The target is holo-[acyl-carrier-protein] synthase from an unclassified gammaproteobacterium.

Target sequence: MIYGVGTDICKLSRIESMKSLDAFAEKILSDNEKKIFSSKDETQKIKFLGLQFAAKEAFVKALGTGFKKPMMPNQISVLRNDEGKPIIEFDESIKSFINDLGIKSSHVSLSDDGGYAVAFVILEA

Starting nanobody, numbered sequentially along the chain: QVQLVESGGGLVQAGGSLRLSCAASGYISSVKVMGWYRQAPGKERELVAGIILYIDITYYADSVKGRFTISRDNAKNTVYLQMNSLKPEDTAVYYCAAPRFFSSEFDYWGQGTQVTVSS

A model of the two together, with the target as the first chain:
């Protein structure tokens, strides 16, 4: 059963306008995502941040709560499986919170074009 | 159902400073981003600065980086724009806004405050 659906659109020029990309990355990326981020060149960093941020925003829209304690963006990882499909993983600190909401599975799709990154998330209970 | 009210505009000489305030009220829990836009006569409205409230990350137009600083008072649901080293080119109506990152659709806007920088 669908618990919620969320979508978000991230303008990449807004990411470029950040006072510090590293500070933004620190706030929104998990440790595993930071490893991926650090290997990218400047243009790839902007697109990566846009995709990851859009996915996390779409996720909390699907929850209906937005980001607030106990859940913050860096406790969610948006990674790729062996086939390159985006997947969502949760830090141990928020797993019980997610489970208490009755969420059994999550799905994410990502795209970027024309200076925008888009994410779509479905949560199943 | 969010209201935004700007204050602090006025006339100032080039090289001077002003501090704008924007107070948010109403259903403010839905506001995730707040920012400042400006519109000079005959020009399109442009971004000046913004802040992503829940992570306290700021962003700026290139034309104002290093001169303007956006900040927030969490207790008062207020954002500020400290404008230093003002130039005549900064003359505009300044609007407080609560935009989504990518769209002006469903944005909340204040009434605007005039900033005039004389040479």
């Amino acid at each position: 059963m669908i618990y919620g659906v969320g979508t978000d659109i991230c303008k990449l020029s807004r990411i470029e306008s950040m006072k510090s990309l590293d500070a933004f990355a620190e706030k929104i990326l998990s440790d595993n995502e930071k490893k991926i981020f650090s290997s990218k060149d400047e243009t790839q960093k902007i697109k990566f941040l846009g995709l990851q941020f859009a996915a996390k925003e779409a996720f909390v829209k699907a929850l209906g709560t937005g980001f607030k304690k106990p859940m913050m963006p860096n406790q969610i990882s948006v990674l790729r499986n062996d086939e390159g499909k985006p997947i969502i993983e949760f830090d141990e600190s928020i797993k019980s919170f997610i489970n208490d909401l009755g969420i059994k599975s999550s799905h994410v799709s990502l795209s970027d074009d024309g200076g925008y990154a888009v994410a779509f998330v479905i949560l199943e209970a | 159902q969010v209201q935004l009210v700007e204050s602090g505009g006025g006339l100032v000489q080039a090289g001077g400073s002003l501090r704008l305030s924007c107070a948010a009220s109403g259903y403010i829990s839905s506001v995730k981003v707040m920012g400042w836009y400006r519109q000079a006569p005959g020009k399109e409205r442009e971004l000046v600065a913004g802040i992503i409230l829940y992570i306290d990350i700021t962003y700026y137009a290139d034309s104002v980086k290093g001169r303007f600083t956006i900040s927030r008072d969490n207790a008062k649901n207020t954002v500020y724009l400290q404008m230093n080293s003002l130039k005549p080119e900064d003359t505009a109506v300044y609007y407080c806004a609560a935009p989504r990152f990518f769209s002006s659709e469903f944005d909340y806007w204040g009434q605007g405050t005039q900033v005039t920088v004389s040479s």

All structures here, and all judgments of whether a mutation strengthens, weakens or preserves binding, are computed rather than measured.

The first variant carries F101L, in the binder's CDR3, where Phe101 rests against the target's Arg14 and Phe53. Predicted affinity is lower than for the starting design. Leu101 finds no lasting contact, probably because it gives up the ring's packing surface with nothing to compensate.

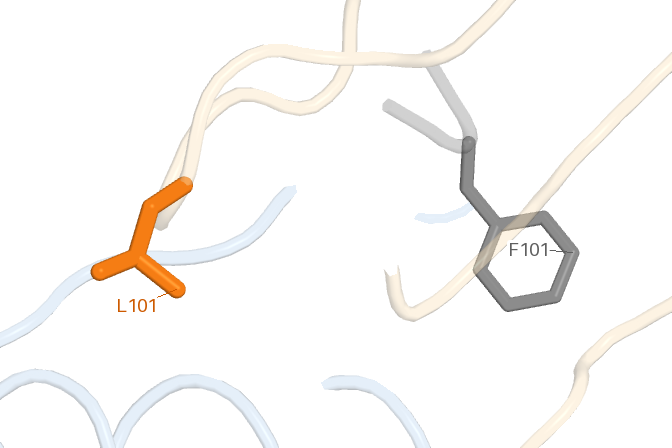
F101L, with the old binder laid onto the new pose, the old side chain gray and the new one orange; target residues, blue in close-ups, are too distant to be drawn here. Here and below, any dashes link polar atoms that lie close in one sampled model; the discussion ignores those that don't recur across predictions.

Next, Y54A is paired with F102Q. The binder's Tyr54, in CDR2, hydrogen-bonds to the target's Glu57 and packs on Phe67 and Pro73, while Phe102, in CDR3, touches the target's Cys10. This variant is predicted to bind far worse than the start. It has no reliable pose, so its contacts are unknown, but losing both aromatic rings is a plausible cause.

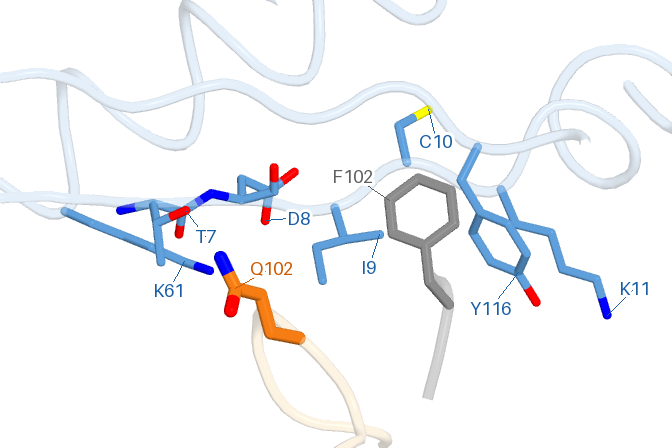
F102Q laid onto the earlier pose, near the target's Asp8, Cys10 and Lys61.

Y59D and F102M replace the CDR2 tyrosine lying against the target's Arg14, Ser17 and Met18, and the phenylalanine beside Cys10. The modelled interaction gets much weaker, and the binder cannot be placed with confidence. A short, charged aspartate may cover that patch poorly, though either mutation could be responsible.

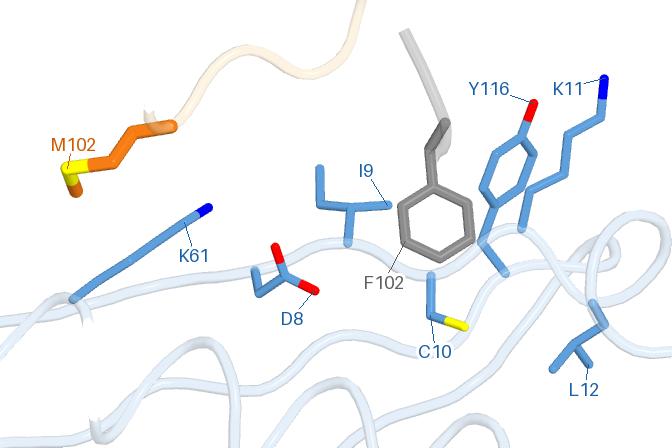
F102M laid onto the earlier pose, near the target's Cys10, Leu12 and Lys61.

I57Y comes with F102W, again at the Cys10 contact. The binder's Ile57, in CDR2, nestles among the target's Met18, Ala23, Phe24 and Lys27. The pair is expected to hurt badly, and no dependable pose emerges. Both replacements are bulkier, so crowding at either site is possible.

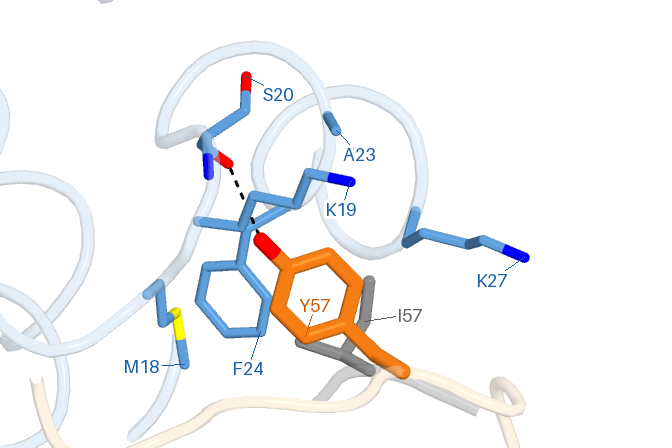
I57Y among the target's Met18, Ala23, Phe24 and Lys27.

Still on the starting design, Y54M and F101P alter the tyrosine bonded to the target's Glu57 and the ring against Arg14 and Phe53. Predicted affinity is far lower, with the binder's position uncertain. Methionine cannot reproduce the hydroxyl's hydrogen bond, and proline may distort CDR3.

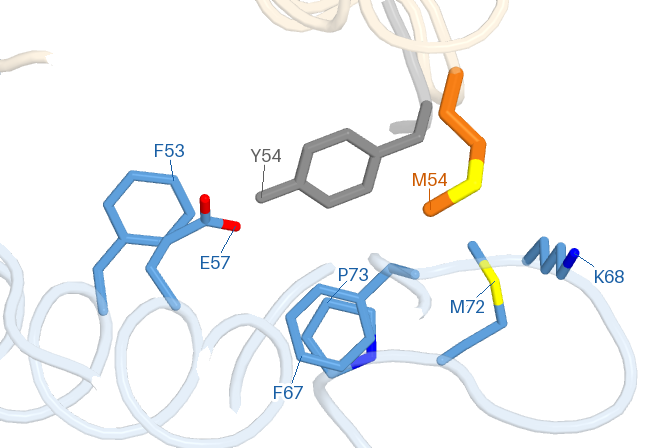
Y54M laid onto the earlier pose, near the target's Glu57, Phe67 and Pro73.

I52M changes a CDR2 residue that only grazes the target's Met18, Phe24 and Phe53, while Y54F removes the hydroxyl that bonds to Glu57. This is expected to be a much weaker binder, and it has no trustworthy pose. The ring survives, which hints that the hydroxyl matters, but Met52 could also be at fault.

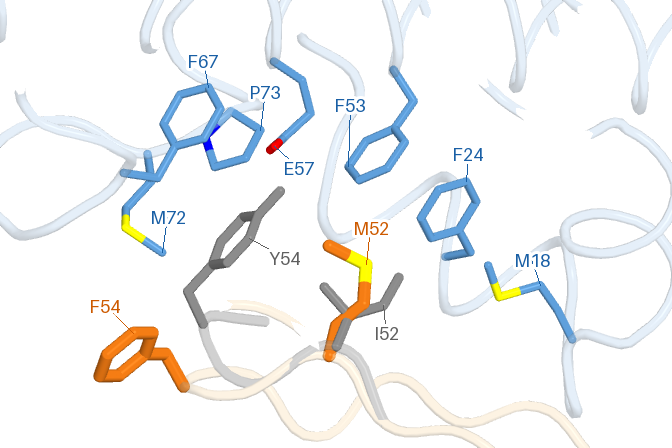
Y54F and I52M laid onto the earlier pose, near the target's Phe24, Phe53, Glu57 and Phe67.

Y54P and F101L remove the binder's rings from the target's Phe67 and Pro73 and from its Arg14 and Phe53, respectively. The variant is predicted to bind far worse, without a clear pose. F101L alone costs less, so proline at 54 probably adds damage through lost contacts or a strained loop.

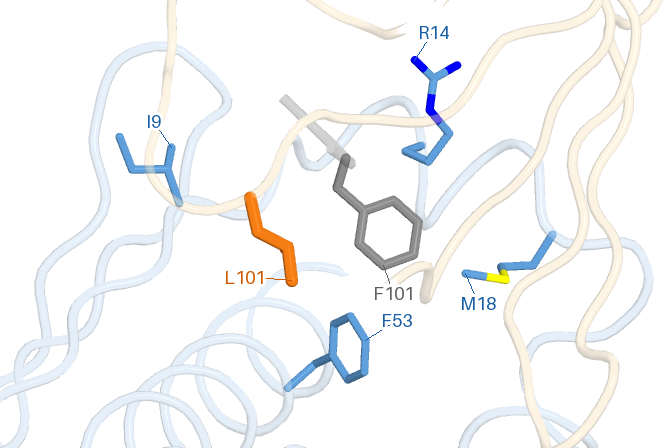
F101L laid onto the earlier pose, near the target's Arg14, Met18 and Phe53.

F101L is then combined with F102Y, changing the CDR3 pair that touches the target's Arg14, Phe53 and Cys10. The modelled interaction gets weaker. Leu101 just brushes the target's Lys61 and Thr65, while Tyr102 packs on Lys61 and hydrogen-bonds to the Gly64 backbone. These contacts apparently fail to repay those lost, and the start remains the best design so far.

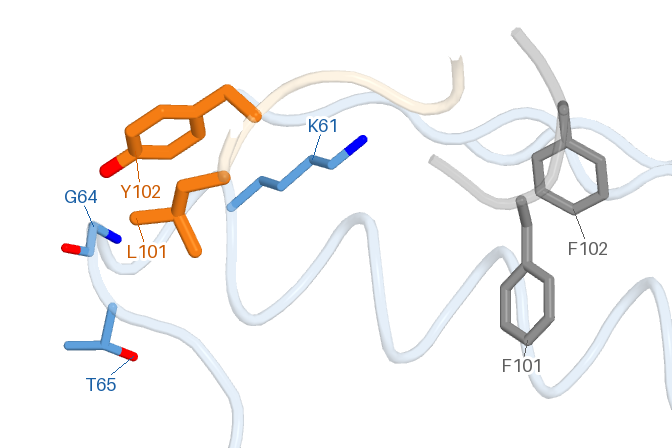
F102Y and F101L, with the old binder laid onto the new pose, near the target's Lys61, Gly64 and Thr65.

I55L reshapes a CDR2 side chain lying on the target's Phe24, Lys27 and Pro73, and F102I replaces the ring at Cys10. Together they are expected to hurt. Leu55 keeps those partners, adds Ile28 and makes a backbone hydrogen bond to Lys27, whereas Ile102 has no stable contact. Position 102 is therefore the likelier cause.

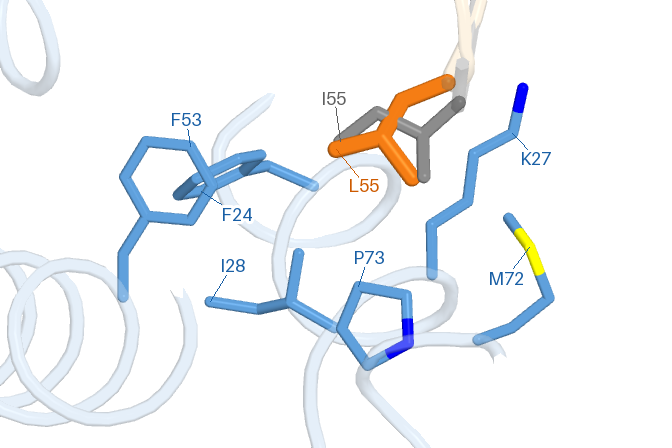
I55L beside the target's Phe24, Lys27, Ile28 and Pro73.

P99E and F101S change a CDR3 proline with no consistent target contact and the phenylalanine on Arg14 and Phe53. Predicted affinity is higher, making this the best design so far. Glu99 forms a salt bridge with the target's Arg14, and the binder's Tyr59 gains a hydrogen bond to the same arginine. Ser101 only skims Asp8, Glu57 and Lys61. Pairing the arginine's positive charge probably outweighs the lost ring, although neither mutation is tested alone.

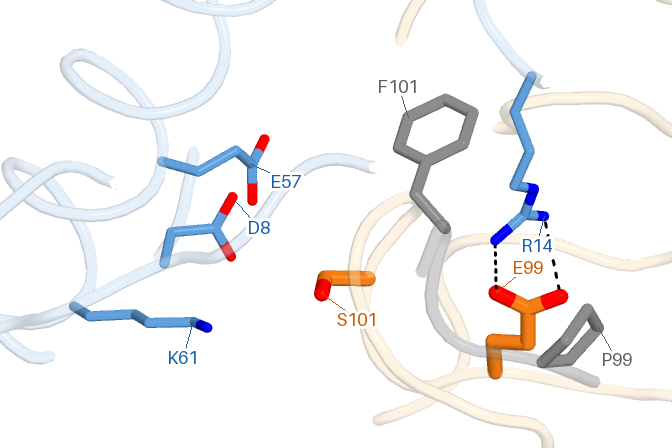
F101S and P99E, with the old binder laid onto the new pose, near the target's Asp8, Arg14, Glu57 and Lys61.

On this new background come I55Y and Y59Q. Ile55 sits on the target's Phe24, Lys27 and Pro73, and Tyr59 bonds to Arg14 while covering Ser17 and Met18. The result is expected to be a far weaker binder, with no convincing pose, and is set aside. Tyrosine may be too large at 55, or glutamine may pack too little at 59.

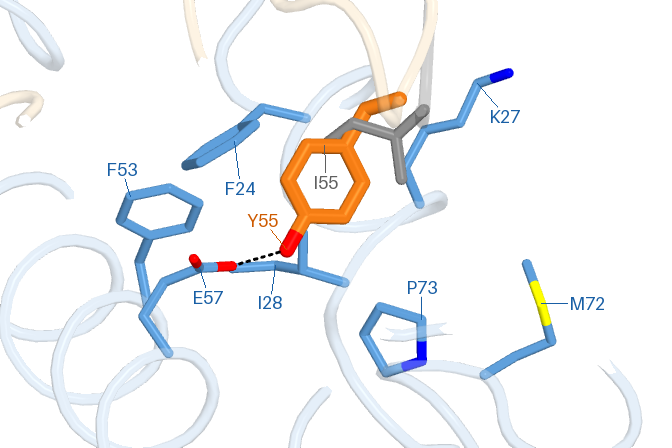
I55Y near the target's Phe24, Lys27, Ile28 and Pro73.

S101Y alone enlarges the serine that lies at the edge of the target's Asp8, Glu57 and Lys61. The modelled interaction gets stronger, and this becomes the best design so far. Tyr101 packs on the target's loop at Gly66 and Phe67 and hydrogen-bonds to the Phe67 backbone, so the likely gain is a ring reaching surface that serine cannot.

Other contacts shift too. The binder's Lys32, in CDR1, forms a salt bridge with Glu57, its framework Lys65 meets Ser17, and Phe102 moves from Cys10 to Lys61. Tyr54 loses a contact with Phe53, and Tyr59 its hydrogen bond to Arg14.

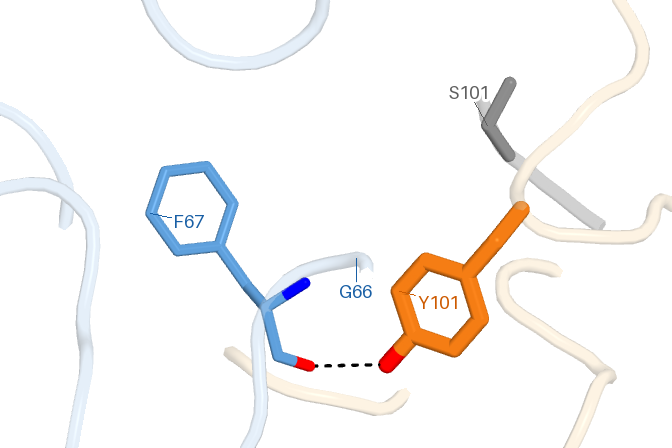
S101Y, with the old binder laid onto the new pose, beside the target's Gly66 and Phe67.

Y59S and F102M replace the tyrosine on the target's Arg14, Ser17 and Met18 and the phenylalanine now on Lys61, Gly64 and Thr65. This variant is predicted to bind worse and is dropped. Ser59 no longer reaches Arg14, Met102 keeps only Lys61, and the binder's Lys65 leaves Ser17. Reduced packing at either site could explain the loss.

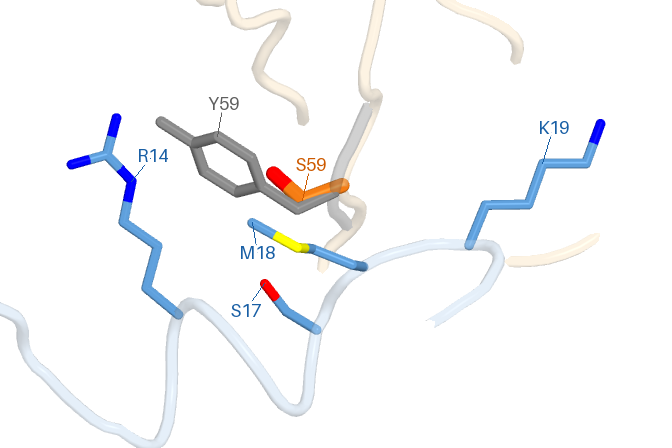
Y59S near the target's Arg14, Ser17 and Met18.

Y101W enlarges the ring on the target's Gly66 and Phe67, while F106K changes a CDR3 residue in marginal contact with Arg14. The pair is expected to help, and gives the best design so far. Trp101 lacks the backbone hydrogen bond but spreads over Glu57, Val60 and Lys61 as well as Gly66 and Phe67. The binder's Lys32 adds a salt bridge to Asp8, despite nearing the like-charged Lys61, and Tyr59 bonds to Arg14 again. Lys106 makes no persistent contact, so the broad indole ring is the likelier contributor, though it is not isolated.

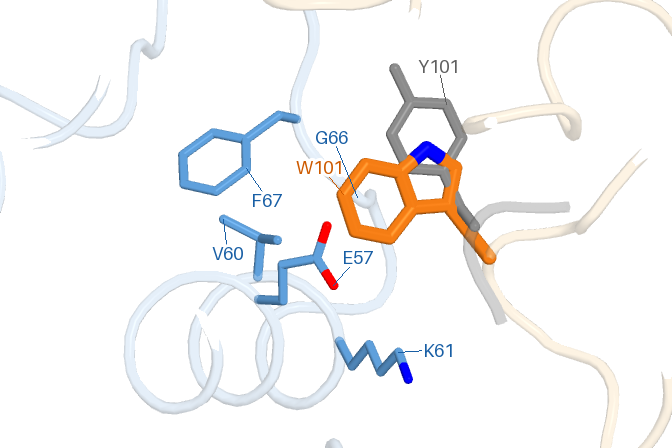
Y101W against the target's Glu57, Val60, Lys61, Gly66 and Phe67.

Y54R and E99H replace the tyrosine bonded to the target's Glu57 and the glutamate paired with Arg14. Predicted affinity is far lower, no pose is well supported, and both are discarded. Histidine removes the negative charge that suits Arg14, while arginine may fit poorly against Phe67 and Pro73.

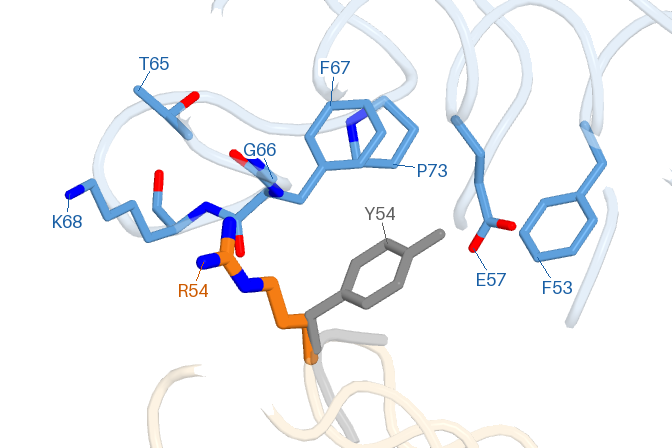
Y54R laid onto the earlier pose, near the target's Glu57, Phe67 and Pro73.

The best design overall carries P99E, F101W and F106K relative to the start, and is predicted to bind far better, with a confidently modelled interface.

Final sequence: QVQLVESGGGLVQAGGSLRLSCAASGYISSVKVMGWYRQAPGKERELVAGIILYIDITYYADSVKGRFTISRDNAKNTVYLQMNSLKPEDTAVYYCAAERWFSSEKDYWGQGTQVTVSS

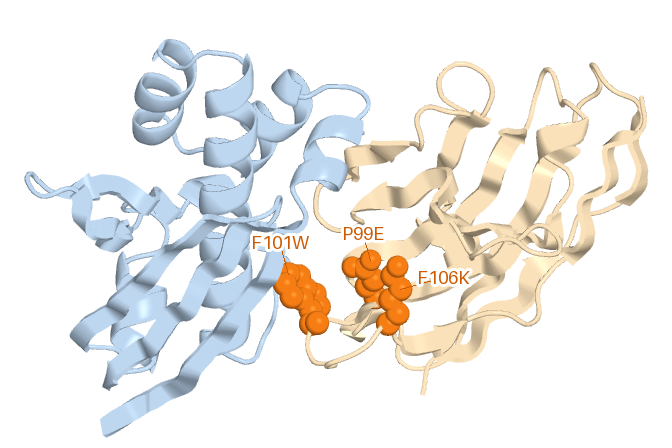
The final complex, with the target pale blue, the binder pale orange and side chains that differ from the start as orange spheres.

For this target, the predictions favor a binder that keeps its original CDR2. Tyr54 supplies a hydroxyl for the target's Glu57 and a ring for Phe67 and Pro73. Ile55 and Ile57 offer compact hydrophobic side chains around Phe24 and Lys27, and Tyr59 covers Arg14, Ser17 and Met18. The backbones of the binder's Thr58 and Tyr60 hydrogen-bond to those of Lys19 and Ser17, respectively.

In CDR3, they favor an acidic residue at 99 facing the target's Arg14, a large aromatic at 101 reaching Gly66 and Phe67, and phenylalanine at 102 against Lys61, Gly64 and Thr65. The binder's Lys32 complements the acidic Asp8 and Glu57.

The predictions argue against leucine in place of Phe101, replacing Tyr54, Tyr59 or Phe102, putting tyrosine at 55 or 57, and removing the charge at 99. Apart from F101L, these warnings rest on paired mutations, so the blame on any single position remains uncertain.